Researcher: The target is the transcriptional regulator CtsR: MGDVMHNMSDIIEQYLKQLLEEATDDVVEIKRAHIAEKFDCAPSQLNYVIKTRFTNEHGYQIESKRGGGGYIRITKIESNDKSAFLNHLKKLTGKQVSQQDAERIIAGLYDNELITLREKKLIMSAIHRDTLMMEVPYRDYIRANILQNVLAIIQYN

The starting minibinder is: QSEEAIKSGLRELATHFAGSRSRKAIRQSIRYIRDIAENDPHAREFLEAMLEALEKEKAKGAISAEELIEAVREELRKLQ

In silico complex, binder last:
């Protein structure tokens, strides 16, 4: 049985992003149970999507009620100023960046329409551990340097 | 999760896409469609499921359905 590359987490992610795009103040409040019912999925899958796909690196802030009150508030930290968002990503990249964190930052660039899908794929390949073929910490330093230069190019072109 | 569950979720998502008025949301929808076409080994089946839902929404008069149908059909042609 082959692995399905597209899964329910991707579908839920896209749905939530559309709700945010349609929201007048870039904020949505959602009930976990409502989403789980709509997509016939476990509430834990929604929690996984929120935790992994709606991060600061993607340009989001999450608030949730302790004790399972059922609501999650997603705020898009979108800037009308391209420079401010890119400066935020440069800070998250730092001087060292893991592949996982770099991939989140690159996905954030794509989701905010700063790079094309082809550019996303190319950058992902360039910073991959299999491409760099070095040991830590050198791999993470080089990865950060590459990403910093990509962010600078995007900012000034 | 089974392929049929994924198709059902994609139909639900496509139904939502068809009603969107936001140009940015529509562009995001088209990028999502292209991402499926380029990266998913089940792209044809998944895009066909989305097309089915979009055609239903077009029949109901959904604002963005025709543009999204065109995008899905373009990607399906590339997969032949």
């Amino acid at each position: 049985m082959g692995d399905v590359m597209h899964n329910m987490s991707d579908i839920i992610e896209q749905y939530l992003k559309q709700l945010l795009e349609e929201a007048t103040d870039d904020v949505v409040e959602i009930k976990r149970a409502h989403i789980a019912e709509k997509f016939d999925c476990a509430p834990s899958q929604l929690n996984y999507v929120i935790k992994t796909r709606f991060t600061n690196e993607h340009g989001y802030q999450i608030e949730s009620k302790r004790g399972g009150g059922g609501y999650i508030r997603i705020t898009k930290i979108e800037s009308n100023d391209k420079s401010a968002f890119l400066n935020h990503l440069k800070k998250l990249t730092g001087k060292q960046v893991s592949q996982q964190d770099a991939e989140r930052i690159i996905a954030g660039l794509y989701d905010n329409e700063l790079i094309t899908l082809r550019e996303k794929k190319l950058i992902m390949s360039a910073i991959h551990r299999d491409t760099l073929m070095m040991e830590v910490p050198y791999r993470d330093y080089i990865r950060a340097n590459i990403l910093q230069n990509v962010l600078a190019i995007i900012q000034y072109n | 999760q089974s392929e049929e569950a994924i198709k059902s979720g994609l139909r639900e998502l496509a139904t939502h896409f068809a009603g969107s008025r936001s140009r940015k949301a529509i562009r995001q929808s088209i990028r999502y469609i292209r991402d499926i076409a380029e990266n998913d080994p089940h792209a044809r089946e998944f895009l066909e499921a989305m097309l089915e839902a979009l055609e239903k929404e077009k029949a109901k008069g959904a604002i963005s359905a025709e543009e999204l149908i065109e995008a899905v059909r373009e990607e399906l042609r590339k997969l032949q």

Modeller: Every structure here is computed, and every gain, loss or lack of change is an estimate rather than a measurement.

Researcher: The binder's Leu10, in helix 1, rests against target Ile11. What does Leu10 to Tyr do?

Modeller: It is predicted to be advantageous, and this variant becomes the incumbent. Tyrosine keeps the Ile11 contact, perhaps covering that hydrophobic side chain more fully. Binder His16 also reaches target Glu22, while contacts with target His6 and a salt bridge to Glu113 disappear, so the cause may not be local.

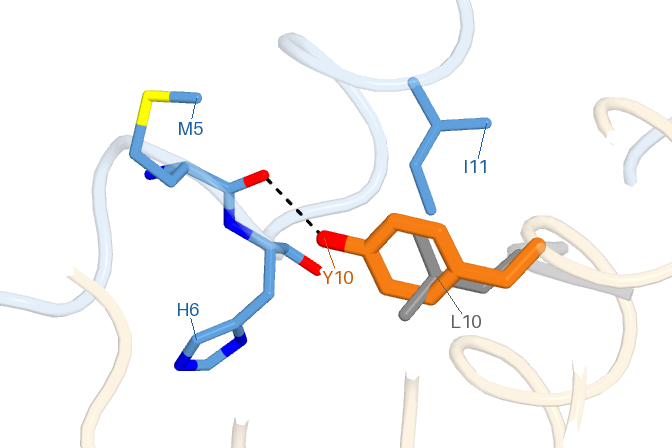
Leu10 to Tyr near target Met5, His6 and Ile11, with the old side chain gray, the new one orange and target residues blue. Throughout, dashed lines are the polar contacts of just the one model drawn; the discussion ignores those that don't recur across predictions.

Researcher: Binder Glu12 lies against target Phe39 and forms a salt bridge with Lys38. What about Glu12 to Pro?

Modeller: Predicted affinity is much lower, and no reliable binding arrangement emerges. Proline lacks a backbone amide hydrogen and probably disrupts helix 1.

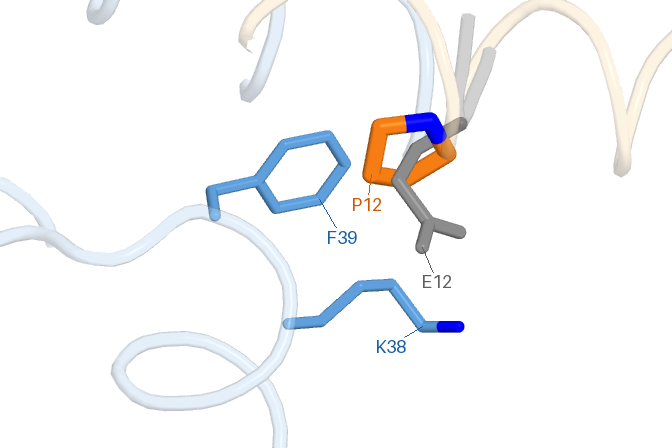
Glu12 to Pro, overlaid on the earlier pose, beside target Lys38 and Phe39.

Researcher: And Pro41 to Glu, in a binder loop that touches target Gly2?

Modeller: This is predicted to be severely damaging, leaving the binder's placement uncertain. Extra negative charge may suit this loop poorly, but the one small contact explains little.

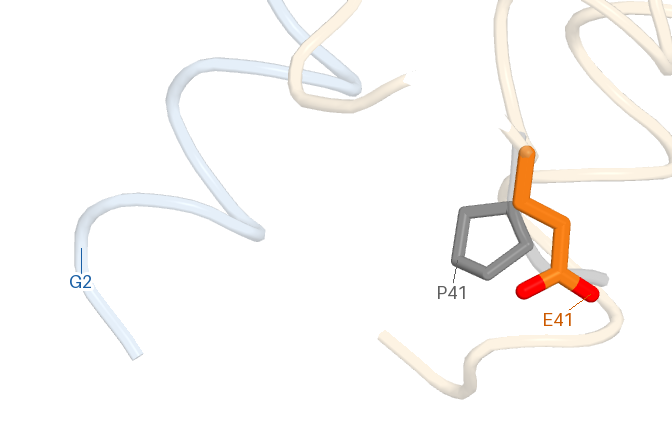
Pro41 to Glu near target Gly2.

Researcher: Suppose Pro41 to Gln comes with Asp40 to Tyr. The binder's Asp40 only grazes target Gly2.

Modeller: The pair is predicted to be tolerated, but the incumbent stays. Tyr40 meets target Asn7 and hydrogen-bonds to Asp10, while Gln41 has no lasting contact. Proline is evidently dispensable, at least alongside Tyr40.

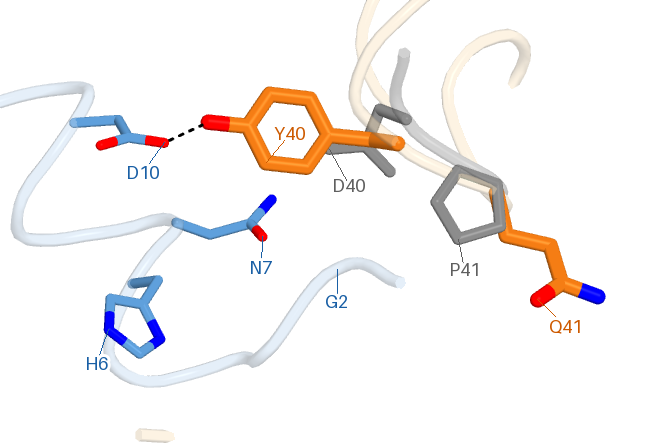
Asp40 to Tyr and Pro41 to Gln near target Gly2, His6, Asn7 and Asp10, with the old binder overlaid on the new pose.

Researcher: In helix 2, binder Ala25 touches target Glu22 and makes a backbone hydrogen bond to Gln18. How does Ala25 to Leu fare?

Modeller: Predicted affinity is lower. Leucine contacts target Gln18 and Glu21, but the backbone bond goes, as do the hydrogen bonds from binder Ser20 and Ser29. Its bulk probably prevents the close approach these need.

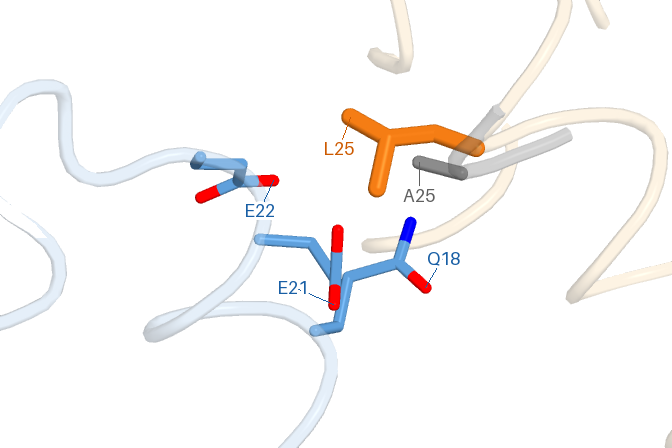
Ala25 to Leu near target Gln18, Glu21 and Glu22, with the old binder overlaid on the new pose.

Researcher: What about Tyr10 to Lys with Asp35 to Ser? Tyr10 covers target Ile11, and Asp35, in helix 2, has no consistent partner.

Modeller: Together they are predicted to be highly damaging, with no dependable model of the complex. A charge against hydrophobic Ile11 is a plausible cause, though the serine could contribute.

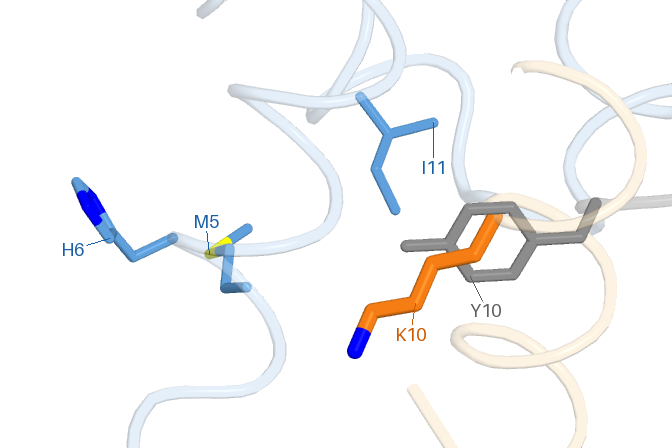
Tyr10 to Lys near target Met5, His6 and Ile11.

Researcher: Take Ala25 to Leu again, now with Ser29 to Asp. Both original binder residues hydrogen-bond to target Gln18.

Modeller: Predicted affinity is far lower, and the binder finds no convincing position. Leucine alone costs less, so aspartate seems to add harm, perhaps by bringing negative charge toward target Glu21 and Glu22.

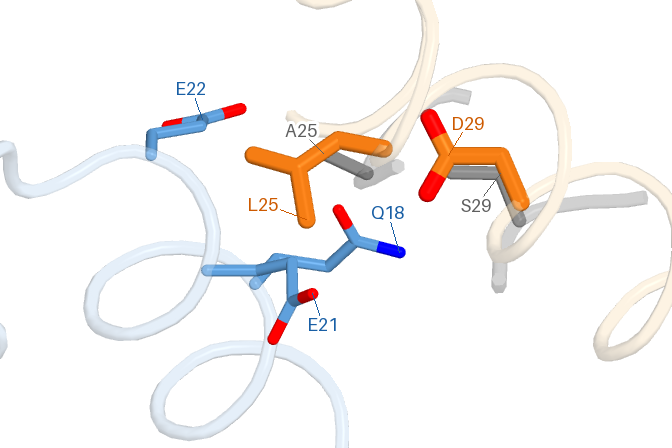
Ala25 to Leu and Ser29 to Asp, overlaid on the earlier pose, near target Gln18, Glu21 and Glu22.

Researcher: Binder Ile6, in helix 1, touches target Asn7, while Phe46, in helix 3, makes no stable target contact. What of Ile6 to Leu with Phe46 to Met?

Modeller: The combination is predicted to be damaging. Leu6 reaches target Asn7 and Met8, Met46 stays off the interface, and binder His16 loses its packing against Glu22. Losing phenylalanine might loosen the binder's own fold, but neither replacement is isolated.

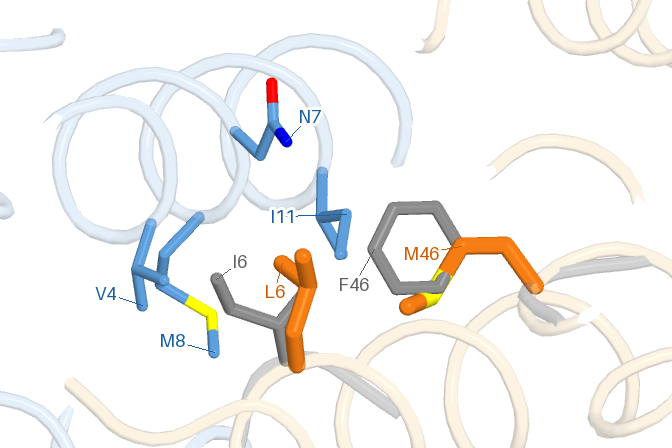
Ile6 to Leu and Phe46 to Met, with target Val4, Asn7, Met8 and Ile11 and the old binder overlaid on the new pose.

Researcher: How about Gly9 to Lys with Leu13 to Ile, both in helix 1? Gly9 brushes target Ile11 and Phe39, and Leu13 nestles against Ile11, Gln14 and Tyr15.

Modeller: Predicted affinity is much lower, with no trustworthy pose. Lysine may not fit where glycine sits, and isoleucine, branching nearer the backbone, may fit differently from leucine. Either could be responsible.

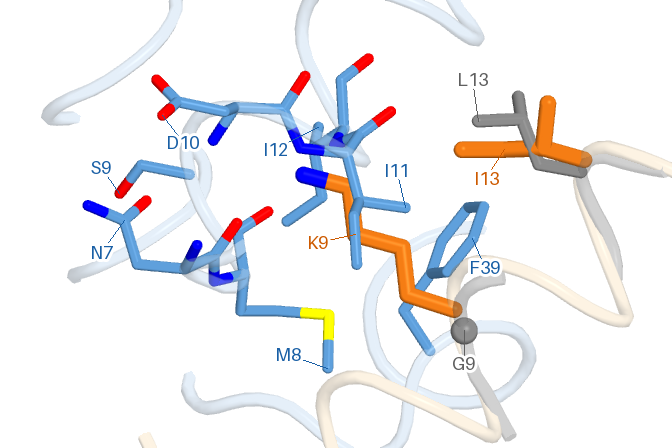
Gly9 to Lys and Leu13 to Ile, overlaid on the earlier pose, near target Asn7 through Ile12 and Phe39.

Researcher: What happens with Ser29 to Trp, at the binder serine that hydrogen-bonds to target Gln18?

Modeller: It is predicted to be very damaging. Tryptophan merely skims target Gln14, and both Ser29's bond and Ala25's backbone bond to Gln18 vanish. The position seems to need a small, neutral, polar side chain.

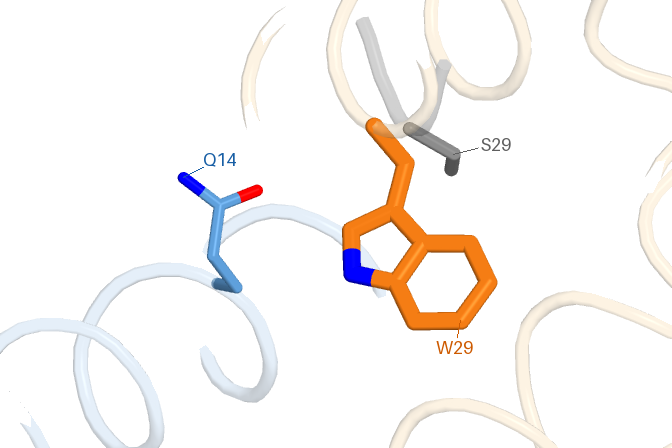
Ser29 to Trp near target Gln14, with the old binder overlaid on the new pose.

Researcher: Consider Phe17 to Trp with Asp40 to Ser. Phe17, in helix 1, lies across target Gln14 and Gln18, and Asp40 hardly reaches Gly2.

Modeller: Predicted affinity is sharply lower. Trp17 keeps only Gln18, Ser40 touches target His6, and binder His16 stops packing against Glu22. The larger ring may fit badly, although serine's share is unknown.

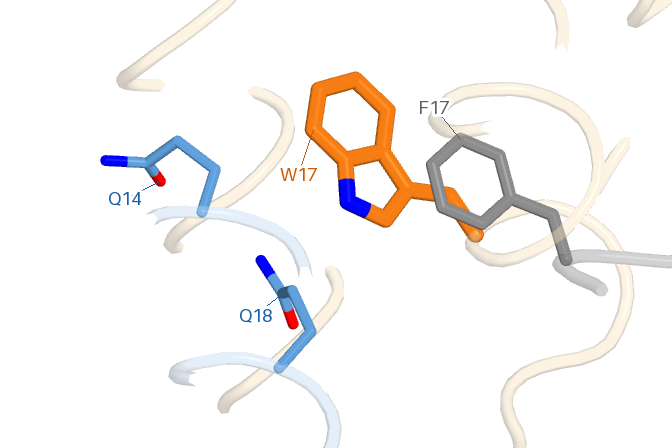
Phe17 to Trp beside target Gln14 and Gln18.

Researcher: Binder Lys24, in helix 2, leans on target Glu21. What does Lys24 to Phe give?

Modeller: Lower predicted affinity. The ring sits against target Glu21 and Glu113, and binder His16 loses its hydrogen bond to Glu22. A bulky aromatic group probably suits these acidic neighbours poorly.

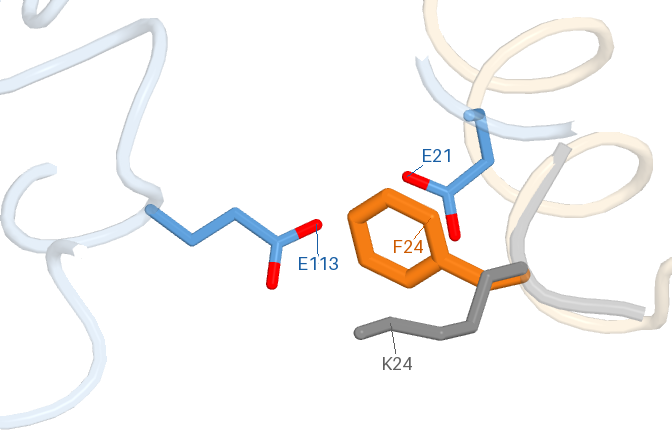
Lys24 to Phe near target Glu21 and Glu113, with the old binder overlaid on the new pose.

Researcher: And Lys24 to Arg with Gln28 to Met? Besides Lys24's contact with target Glu21, binder Gln28 lightly touches Gln14, Lys17, Gln18 and Glu21.

Modeller: This variant is predicted to be advantageous and becomes the incumbent. Arg24 forms a salt bridge with Glu21, and Met28 settles against Lys17, Gln18 and Glu21, plausibly on the carbon portions of these polar side chains. Either replacement, or both, could supply the gain.

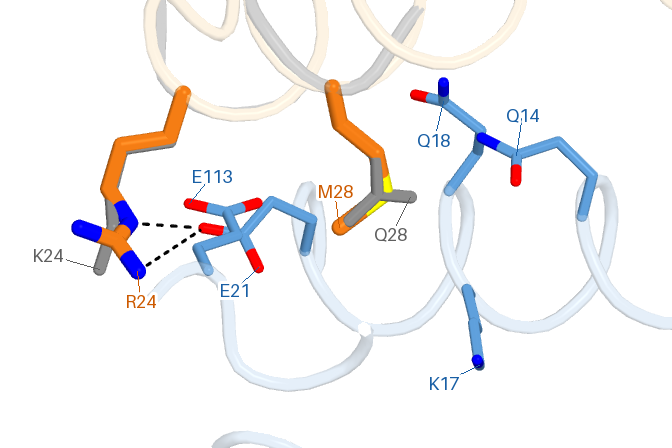
Lys24 to Arg and Gln28 to Met near target Gln14, Lys17, Gln18, Glu21 and Glu113, with the old binder overlaid on the new pose.

Researcher: What about Ala5 to Gln, where helix 1 just brushes target Met8?

Modeller: Predicted affinity is about the same, so the incumbent stands. Glutamine hydrogen-bonds to the target's Asp40, but such a bond may only replace one with water.

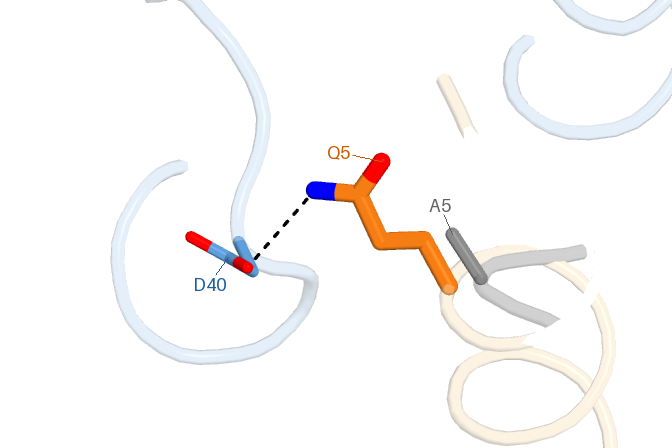
Ala5 to Gln near target Asp40.

Researcher: Suppose Glu12 to Met joins Ser22 to Lys. Glu12 contacts target Lys38 and Phe39, and Ser22, in a binder loop, touches target Glu22.

Modeller: That is predicted to be damaging. Met12 keeps the packing without the salt bridge. Lys22 hydrogen-bonds to the backbone of target Glu22 and Ala23, while binder His16 loses its hold on Glu22. That exchange may be the cost, but the two replacements cannot be separated.

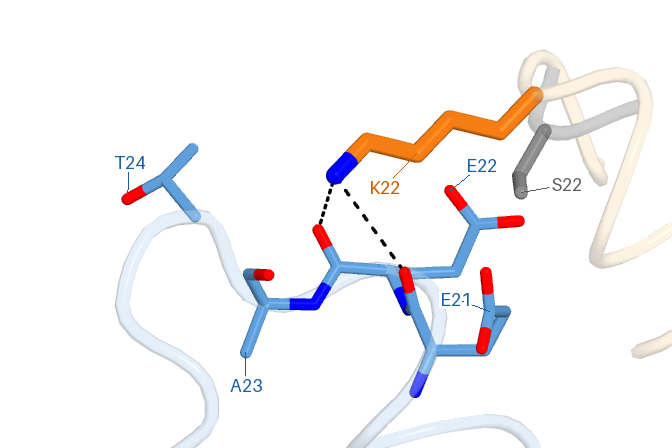
Ser22 to Lys near target Glu21, Glu22, Ala23 and Thr24.

Researcher: In the same loop, binder Ser20 hydrogen-bonds to target Glu22. How does Ser20 to Arg compare?

Modeller: Predicted affinity is lower. Arginine gains a salt bridge with Glu22 and touches Gln18, but binder His16 lets go of Glu22 and Phe17 leaves target Gln14. The long side chain seems to displace more useful contacts than it supplies.

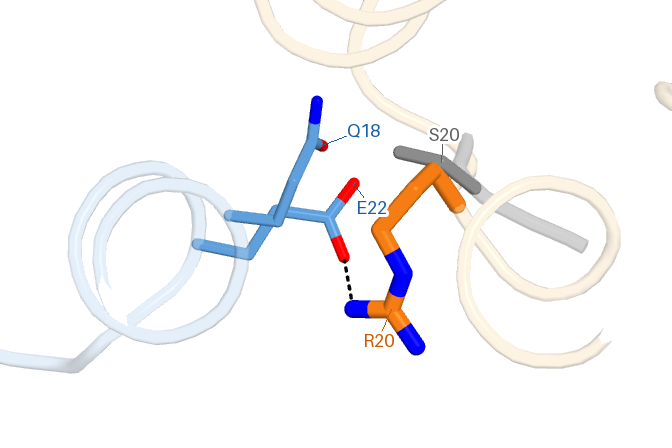
Ser20 to Arg beside target Gln18 and Glu22.

Researcher: And Glu12 to Lys, reversing the binder charge that pairs with target Lys38, beside Phe39?

Modeller: The reversal is predicted to be tolerated, without displacing the incumbent. Lys12 lies along Lys38 and hydrogen-bonds to its backbone. The salt bridge appears replaceable, which supports helix disruption as the trouble with proline here.

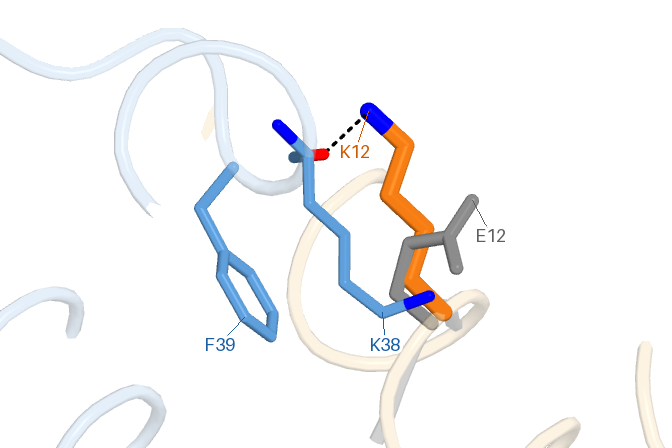
Glu12 to Lys beside target Lys38 and Phe39.

Researcher: Binder Ile6 now touches target Val4, Asn7 and Met8. What does Ile6 to Val do?

Modeller: Predicted affinity is essentially unchanged, and Ile6 stays. Valine keeps Val4 and Asn7 but loses Met8, suggesting that contact contributes little.

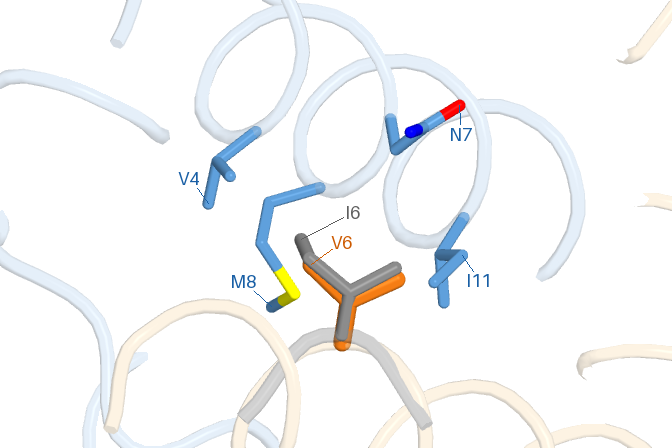
Ile6 to Val near target Val4, Asn7, Met8 and Ile11.

Researcher: What about Arg24 to Pro, at the binder's salt bridge with target Glu21?

Modeller: It is predicted to be tolerated, and the incumbent remains. Proline still touches Glu21 and probably fits because it sits at the start of helix 2, where no amide hydrogen is needed. The salt bridge looks optional, hinting that Met28 matters more in the earlier gain.

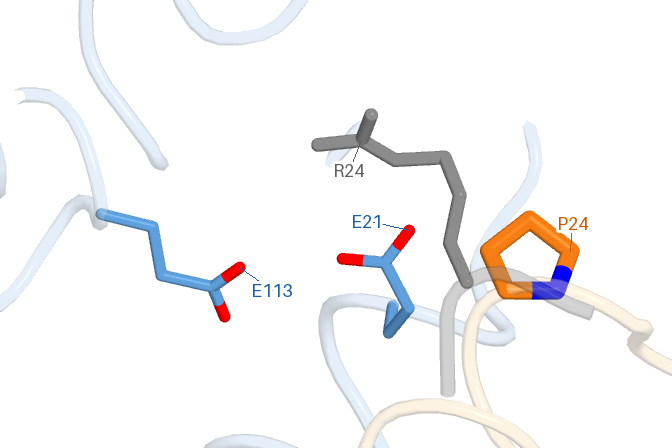
Arg24 to Pro near target Glu21 and Glu113.

Researcher: Which design is best overall, and what does this target want?

Modeller: The best carries Leu10 to Tyr, Lys24 to Arg and Gln28 to Met, with a confidently modelled interface and higher predicted affinity than the start: QSEEAIKSGYRELATHFAGSRSRRAIRMSIRYIRDIAENDPHAREFLEAMLEALEKEKAKGAISAEELIEAVREELRKLQ

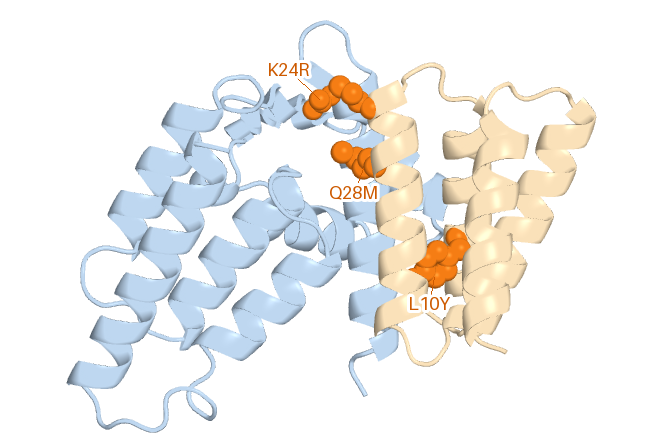
The final complex, with the target pale blue, the binder pale orange and side chains that differ from the start as orange spheres.

Modeller: The predictions favor hydrophobic and aromatic side chains along the target's first helix: binder Tyr10 and Leu13 at Ile11, Phe17 across Gln14 and Gln18, and Met28 against Lys17, Gln18 and Glu21. They also favor small residues, Ala25 and Ser29, bonded to target Gln18, and Ser20 with His16 at target Glu22. Binder Arg31, Asp35, Glu38 and Asn39 add polar contacts to target Tyr110 and Lys121, though their individual worth is untested.

Binder positions 5, 6, 12 and 24 allow some variety, and extra salt bridges do not reliably help. The predictions argue against bulk at 20, 25 and 29, phenylalanine at 24, proline within helix 1 and glutamate at 41. Less certainly, since the evidence comes from paired replacements, they discourage charge at 9, 10 and 29.